# Nanobody mutations against an antibiotic biosynthesis monooxygenase

The target is an antibiotic biosynthesis monooxygenase from Enterobacterales. The site spans strands and a helical stretch that mix aromatic and charged side chains, together with a loop near the C-terminus.

Target sequence: MALWQATFIFEKREYDDEFYALNKQIEQATLQSTGYLGMDSFRSADGKRLINNYYWSEREGMDASINDAHHLQAKQKSTQWIAGYQVIIAQIESTHNHQLEHPLQSFSHR

Starting nanobody sequence: QVQLVEYGGGSVQAGGYLRLSCVASGSISSFNSVGWYRQAPGKERELVASIMINGAILYADSVKGRFTISRDNAKNTVYLQMNSLKPEDTAVYYCAALRFGFEAKRYWGQGTQVTVSS

Here is the predicted structure of the unmutated complex.
Amino acid sequence: MALWQATFIFEKREYDDEFYALNKQIEQATLQSTGYLGMDSFRSADGKRLINNYYWSEREGMDASINDAHHLQAKQKSTQWIAGYQVIIAQIESTHNHQLEHPLQSFSHR
Amino acid sequence: QVQLVEYGGGSVQAGGYLRLSCVASGSISSFNSVGWYRQAPGKERELVASIMINGAILYADSVKGRFTISRDNAKNTVYLQMNSLKPEDTAVYYCAALRFGFEAKRYWGQGTQVTVSS
Repeated sequence: MALWQATFIFEKREYDDEFYALNKQIEQATLQSTGYLGMDSFRSADGKRLINNYYWSEREGMDASINDAHHLQAKQKSTQWIAGYQVIIAQIESTHNHQLEHPLQSFSHR
Repeated sequence: QVQLVEYGGGSVQAGGYLRLSCVASGSISSFNSVGWYRQAPGKERELVASIMINGAILYADSVKGRFTISRDNAKNTVYLQMNSLKPEDTAVYYCAALRFGFEAKRYWGQGTQVTVSS
């Protein structure tokens, strides 16, 4: 069984009501996507850089979340809310976990 | 906003048991994780047990085999069954929930004291 990861690294500008409305729809689509396993989120020490990692057991679910219409709409306006970003899409070759709460914790030794 | 309220703390003799519950004011079914942390005097808060949105459960090594976490999403409640309690389990126990979001946010209860005397 293949495991999939999308990583979104970004530095925010400023969020408004339009952003929050779109993001709610994006989050709902991701939560309902096939094979969704969860996320984790981190900040740089100065709080300026954020890293969101999302995980799936089904590529179809990852692709559906990425291509969601509200997500694409948010990308078109992203410079309004996000100063810069990096996206990484990956298939996970292996994973190992020891005593850490994580979306992939049950897939250790694969 | 999600509010978390812990119940079931108290004093017990070593070898005894307690059952903690945490009632959320909003839905926890969409949360990335829900769980229990504890903090003893002079120590940092530490994870005791958690349940991920995908159903995966993690226990701290110090409580494995003695504690059991569970949840009832319909009641927005998380439970911690604590058996074979030891004095070193004495701490304030906090319910926590990590909300899925563009900027993740962890919500904390106000804590409930568990005291285990020898």

All structures and outcomes here are computed predictions; no binding has been measured. Residues are numbered sequentially along each chain.

In the starting binder, CDR3 places Phe100 and Phe102 against the target's helical and strand residues, while Glu103 forms salt bridges with target Lys12 and Arg43. CDR2 lies along the C-terminal loop, where binder Ser33, Ser50 and Arg106 converge on target Glu101.

## 1. Phe102→Ser

Phe102→Ser ranks lower than the starting design and is dropped. The phenylalanine sits among target Phe8, Phe10, Tyr15 and Phe19, with its backbone hydrogen-bonded to Glu27 and Asn52. The serine variant cannot be placed reliably, but a small polar side chain is probably a poor match for this aromatic pocket.

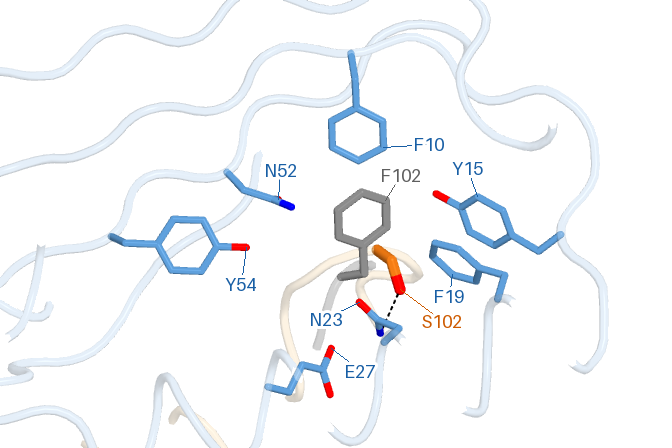
Phe102→Ser, with the old side chain in gray, the new one in orange, and target residues including Phe10, Tyr15 and Phe19 in blue. Dashes in these pictures mark polar contacts in a single prediction; the description keeps to bonds found in a majority of the models.

## 2. Phe100→Tyr and Ala104→Ser

Together, Phe100→Tyr and Ala104→Ser leave the ranking about the same, and neither is kept. Binder Phe100 rests against target Glu27, Thr30, Leu31, Tyr36, Met39 and Tyr54, whereas tyrosine lies along Met39, Asp40 and Ser41. Binder Ser104 hydrogen-bonds to target Ser41, which alanine only grazes. The mutations could each be neutral or could offset one another.

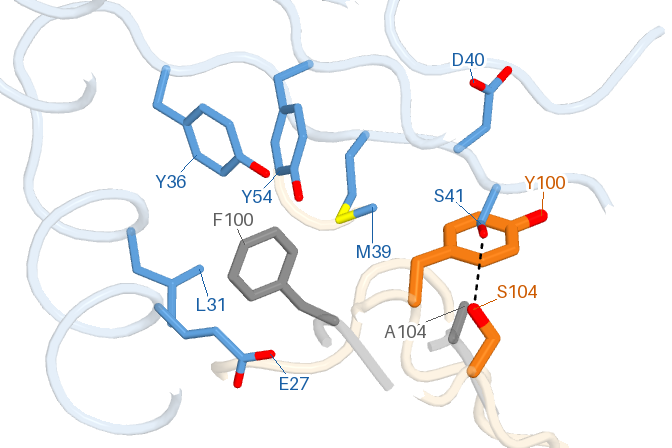
Phe100→Tyr and Ala104→Ser, with target Leu31, Tyr36, Met39 and Ser41.

## 3. Ala56→Gly

Ala56→Gly comes out ahead in the prediction and is carried forward. Alanine leans against target Gln105, while glycine makes a backbone hydrogen bond to it. Nearby, binder Ser50 trades a hydrogen bond with target Glu101 for one with Gln105, binder Tyr37 picks up Glu101, and binder Ile57 loses its backbone bond to Gln105. Glycine's flexibility may let CDR2 settle more comfortably against the loop.

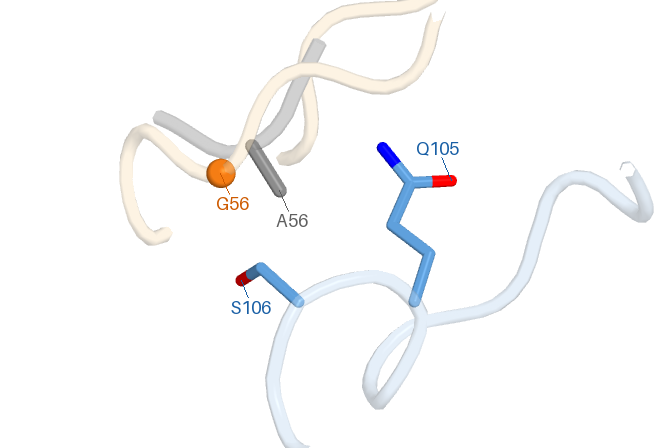
Ala56→Gly beside target Gln105 and Ser106.

## 4. Phe102→Ile and Arg106→Lys

The predicted effect of Phe102→Ile with Arg106→Lys is positive, so both join the best design so far. Isoleucine gives up target Phe8 and Tyr15 but retains Phe10, Phe19, Asn23 and the backbone hydrogen bonds, suggesting that the pocket accepts a smaller hydrophobic group. Lysine preserves the salt bridge to target Glu101. The gain cannot be assigned to either mutation alone.

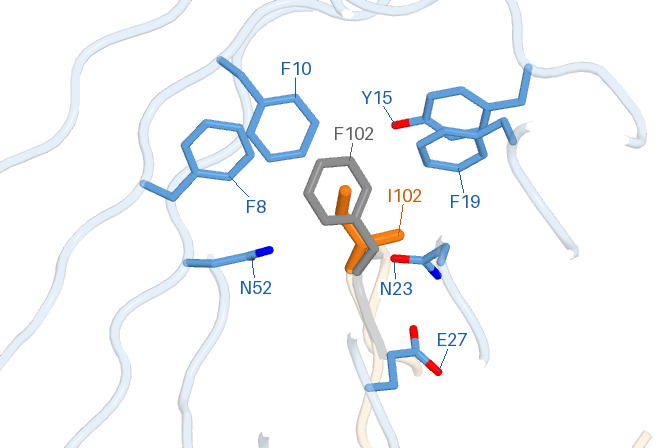
Phe102→Ile among target Phe8, Phe10, Tyr15, Phe19 and Asn23.

## 5. Ala104→Pro

Ala104→Pro ranks level with the best design so far and is not kept. Proline maintains alanine's contact with target Met39 and adds Ser41, while the backbones of binder Tyr59 and Asp61 gain hydrogen bonds to target Gln99. These additions bring no evident benefit.

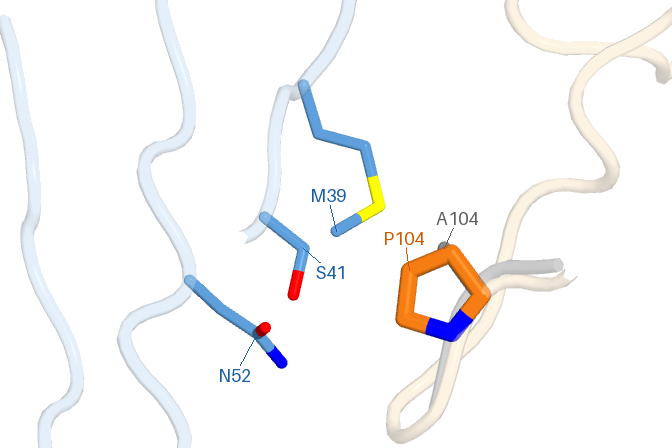
Ala104→Pro with target Met39, Ser41 and Asn52.

## 6. Phe100→Leu

With Phe100→Leu, the design ranks far worse, so phenylalanine stays. Leucine leaves the patch around target Leu31 and Tyr36 to lie along Met39, Asp40 and Ser41. Among other shifts, hydrogen bonds disappear between binder Asn32 and the target Met39 backbone, and between binder Tyr37 and target Glu101. This wider rearrangement may contribute, since tyrosine makes a similar local move in trial 2 without a net penalty.

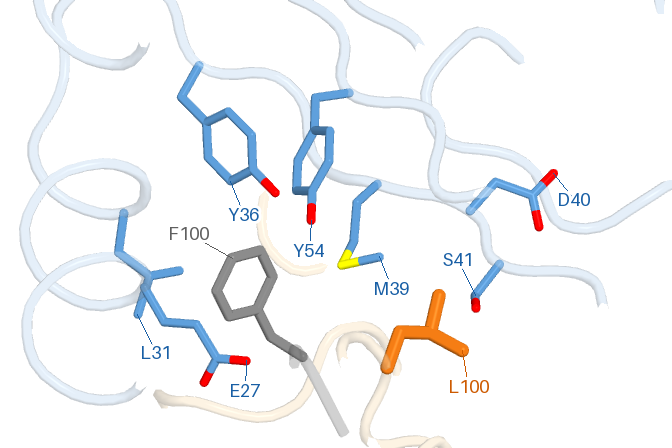
Phe100→Leu with target Leu31, Tyr36, Met39, Asp40 and Ser41.

## 7. Leu58→Thr

Leu58→Thr is predicted to destabilize the complex greatly and is discarded. Leucine nestles against target Gln99, Leu100 and Gln105, but the shorter, more polar threonine hardly reaches the loop. Binder Ser50 also loses its hydrogen bonds to Gln105, suggesting that leucine helps hold neighboring polar contacts in place.

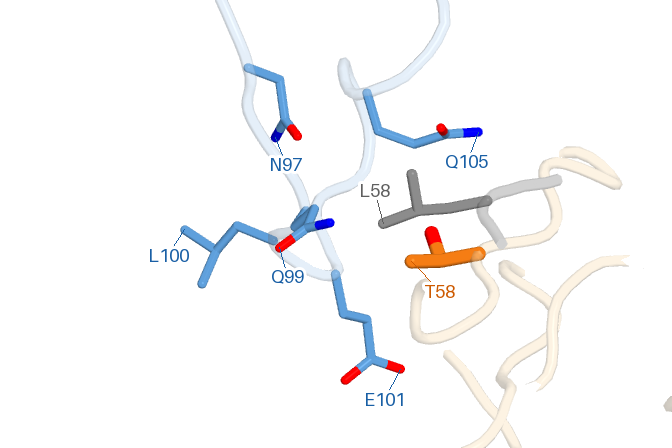
Leu58→Thr beside target Gln99, Leu100, Glu101 and Gln105.

## 8. Phe100→Pro

Phe100→Pro ranks higher and becomes part of the best design so far. Of the broad target patch that phenylalanine covers, proline touches only Met39, so the contacts do not explain the gain. Proline might favor a suitable CDR3 conformation by restricting the backbone.

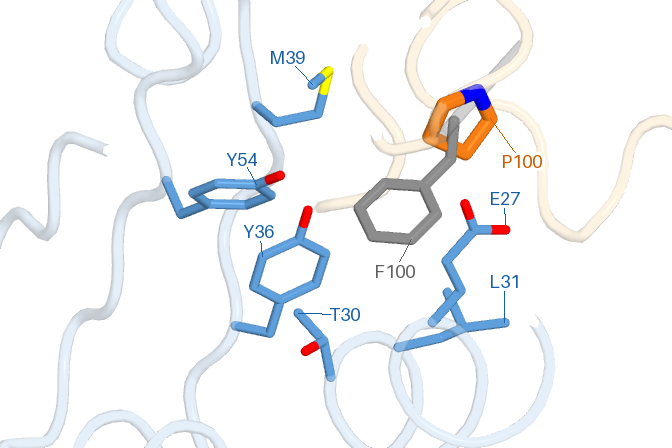
Phe100→Pro with target Glu27, Leu31, Tyr36, Met39 and Tyr54.

## 9. Leu58→Tyr

Leu58→Tyr comes out behind in the prediction, and leucine is retained. Tyrosine hydrogen-bonds to target Gln99 and still meets Leu100, but contacts Glu101 in place of Gln105. Binder Ser33 and Tyr37 lose their hydrogen bonds to Glu101, as does the binder Ser50 backbone to Gln105. The larger ring may disturb this network more than new contacts near target Tyr36 can repay.

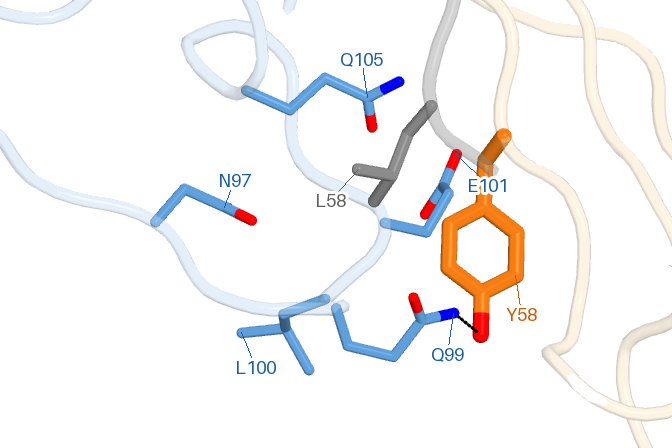
Leu58→Tyr beside target Gln99, Leu100, Glu101 and Gln105.

## 10. Ala104→Pro

Ala104→Pro, now in a binder carrying Pro100, again makes no appreciable difference to the ranking. As before, it adds target Ser41 to the Met39 contact, with new framework hydrogen bonds to target Gln99. Alanine stays.

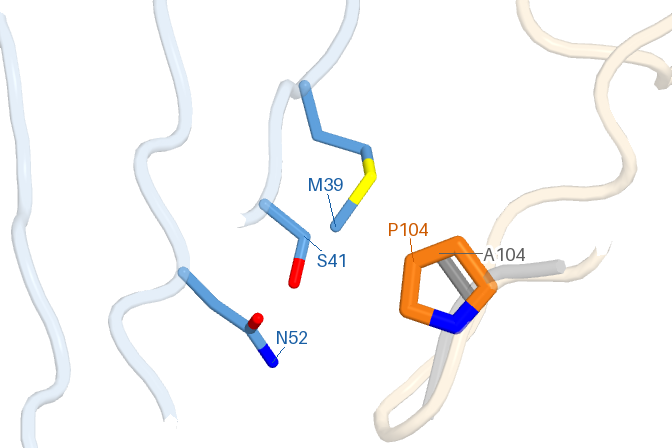
Ala104→Pro near target Met39, Ser41 and Asn52.

## 11. Pro100→His

The predicted effect of Pro100→His is about neutral, and proline remains. Histidine reaches beyond target Met39 to touch Leu31 and hydrogen-bond with Glu27 and Tyr36. The backbone bond to Glu27 passes from binder Ile102 to Gly101. The new polar contacts may just balance the costs of shedding water and losing proline's rigidity.

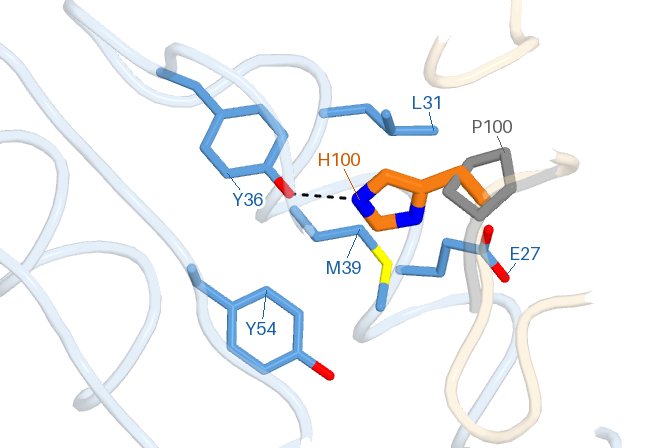
Pro100→His with target Glu27, Leu31, Tyr36 and Met39.

## 12. Arg99→Leu

Arg99→Leu ranks far lower and is dropped. The arginine has no persistent contact with the target, whereas leucine touches target Glu27. Elsewhere, binder Ser33 loses its hydrogen bond to target Glu101, and binder Ser50 and Met52 lose contacts with target Gln105. Arginine may therefore act indirectly, through loop shape or charge.

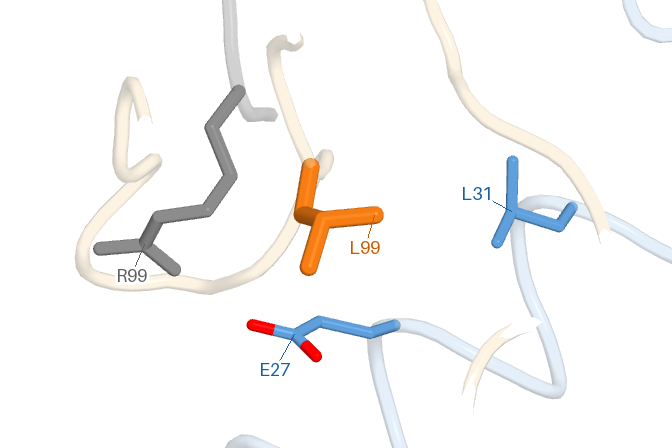
Arg99→Leu near target Glu27 and Leu31.

## 13. Ser50→Gly

Ser50→Gly has a strongly negative predicted effect, so serine stays. In the best design so far, it hydrogen-bonds to target Glu101 and, through its backbone, to Gln105. Glycine makes only glancing contact with either. Removing the hydroxyl and loosening the backbone probably both undermine this anchor.

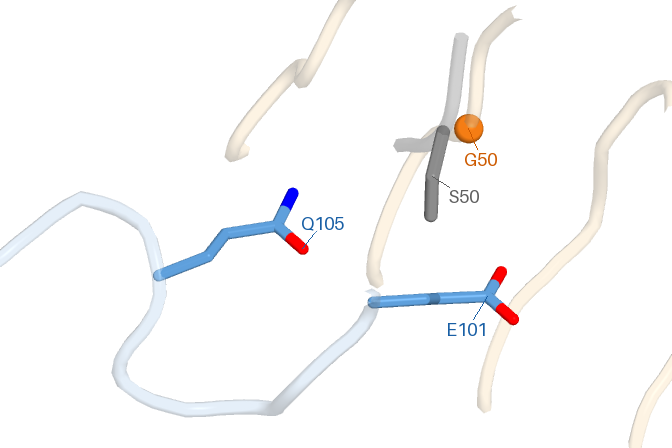
Ser50→Gly beside target Glu101 and Gln105.

## 14. Pro100→Arg

Pro100→Arg falls far behind in the prediction and is discarded. Proline rests on target Met39, but the arginine variant's placement is too uncertain to interpret. A long, positively charged side chain may be hard to accommodate here.

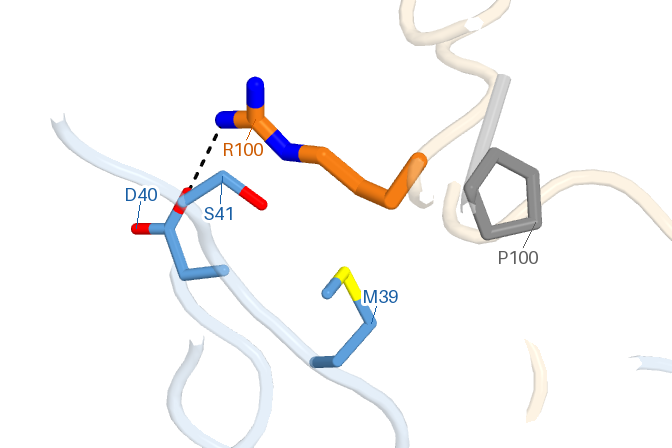
Pro100→Arg with target Met39, Asp40 and Ser41.

## 15. Ile102→Pro and Glu103→Ser

Combining Ile102→Pro with Glu103→Ser ranks much worse, and neither is kept. Isoleucine occupies the aromatic pocket, while glutamate pairs with target Lys12 and Arg43 and hydrogen-bonds to Tyr15. No dependable arrangement emerges for the variant. Proline lacks a backbone hydrogen-bond donor and serine lacks the charge, so either or both could be responsible.

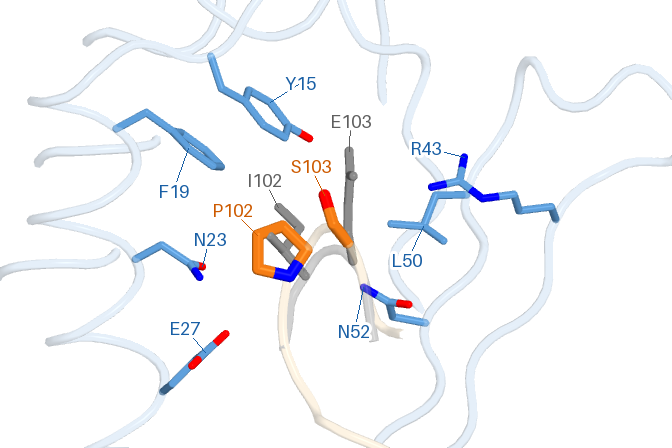
Ile102→Pro and Glu103→Ser with target Tyr15, Phe19, Glu27, Arg43 and Asn52.

## 16. Ile53→Leu

Ile53→Leu ranks worse and is not adopted. Isoleucine only brushes target Leu31, Leu37 and Gly38. Leucine sits more firmly against Leu31, while binder Asp61 loses contact with target Gln99. These small changes do not clearly explain the decline.

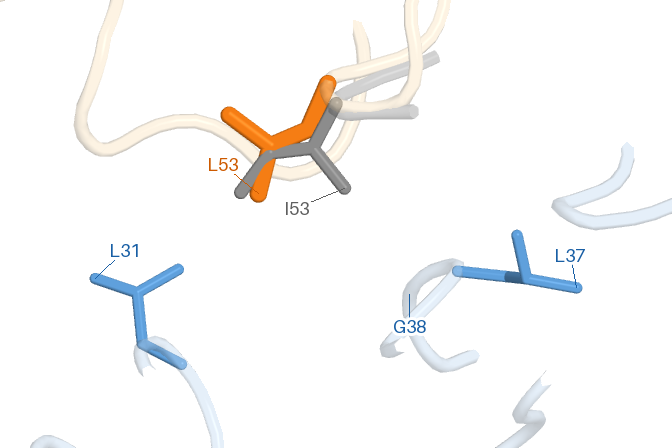
Ile53→Leu near target Leu31, Leu37 and Gly38.

## The final design

The overall best is the design from trial 8, carrying Ala56→Gly, Phe100→Pro, Phe102→Ile and Arg106→Lys. It ranks far higher than the start, and its interface is predicted with confidence.

Final nanobody sequence: QVQLVEYGGGSVQAGGYLRLSCVASGSISSFNSVGWYRQAPGKERELVASIMINGGILYADSVKGRFTISRDNAKNTVYLQMNSLKPEDTAVYYCAALRPGIEAKKYWGQGTQVTVSS

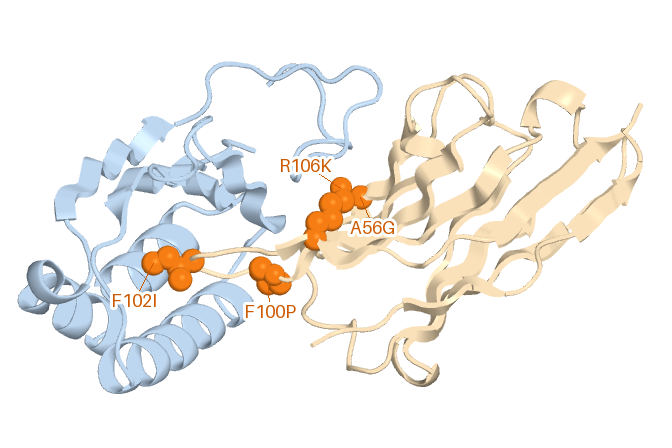
The whole final complex, with the target in pale blue, the binder in pale orange and the side chains that differ from the start as orange spheres.

## What this target wants from a binder

At the target's C-terminal loop, the predictions favor a polar network around Glu101 and Gln105. Binder Ser33, Tyr37 and Ser50 supply hydroxyls, Lys106 a positive charge and Gly56 a backbone hydrogen bond. Beside them, binder position 58 favors leucine over both the shorter threonine and the bulkier tyrosine.

In CDR3, the favored designs keep a hydrophobic residue at 102 against target Phe10 and Phe19, and glutamate at 103 facing target Lys12 and Arg43, although that glutamate is never changed alone. Binder position 100 does best with proline or histidine and follows no simple rule of size or contact area. Position 104 accepts alanine or proline about equally.

The predictions argue against glycine at binder position 50, leucine at 53 or 99, leucine or arginine at 100, serine at 102, and Pro102 paired with Ser103. Added contacts alone are a poor guide here, particularly when they come at the expense of the network around target Glu101 and Gln105.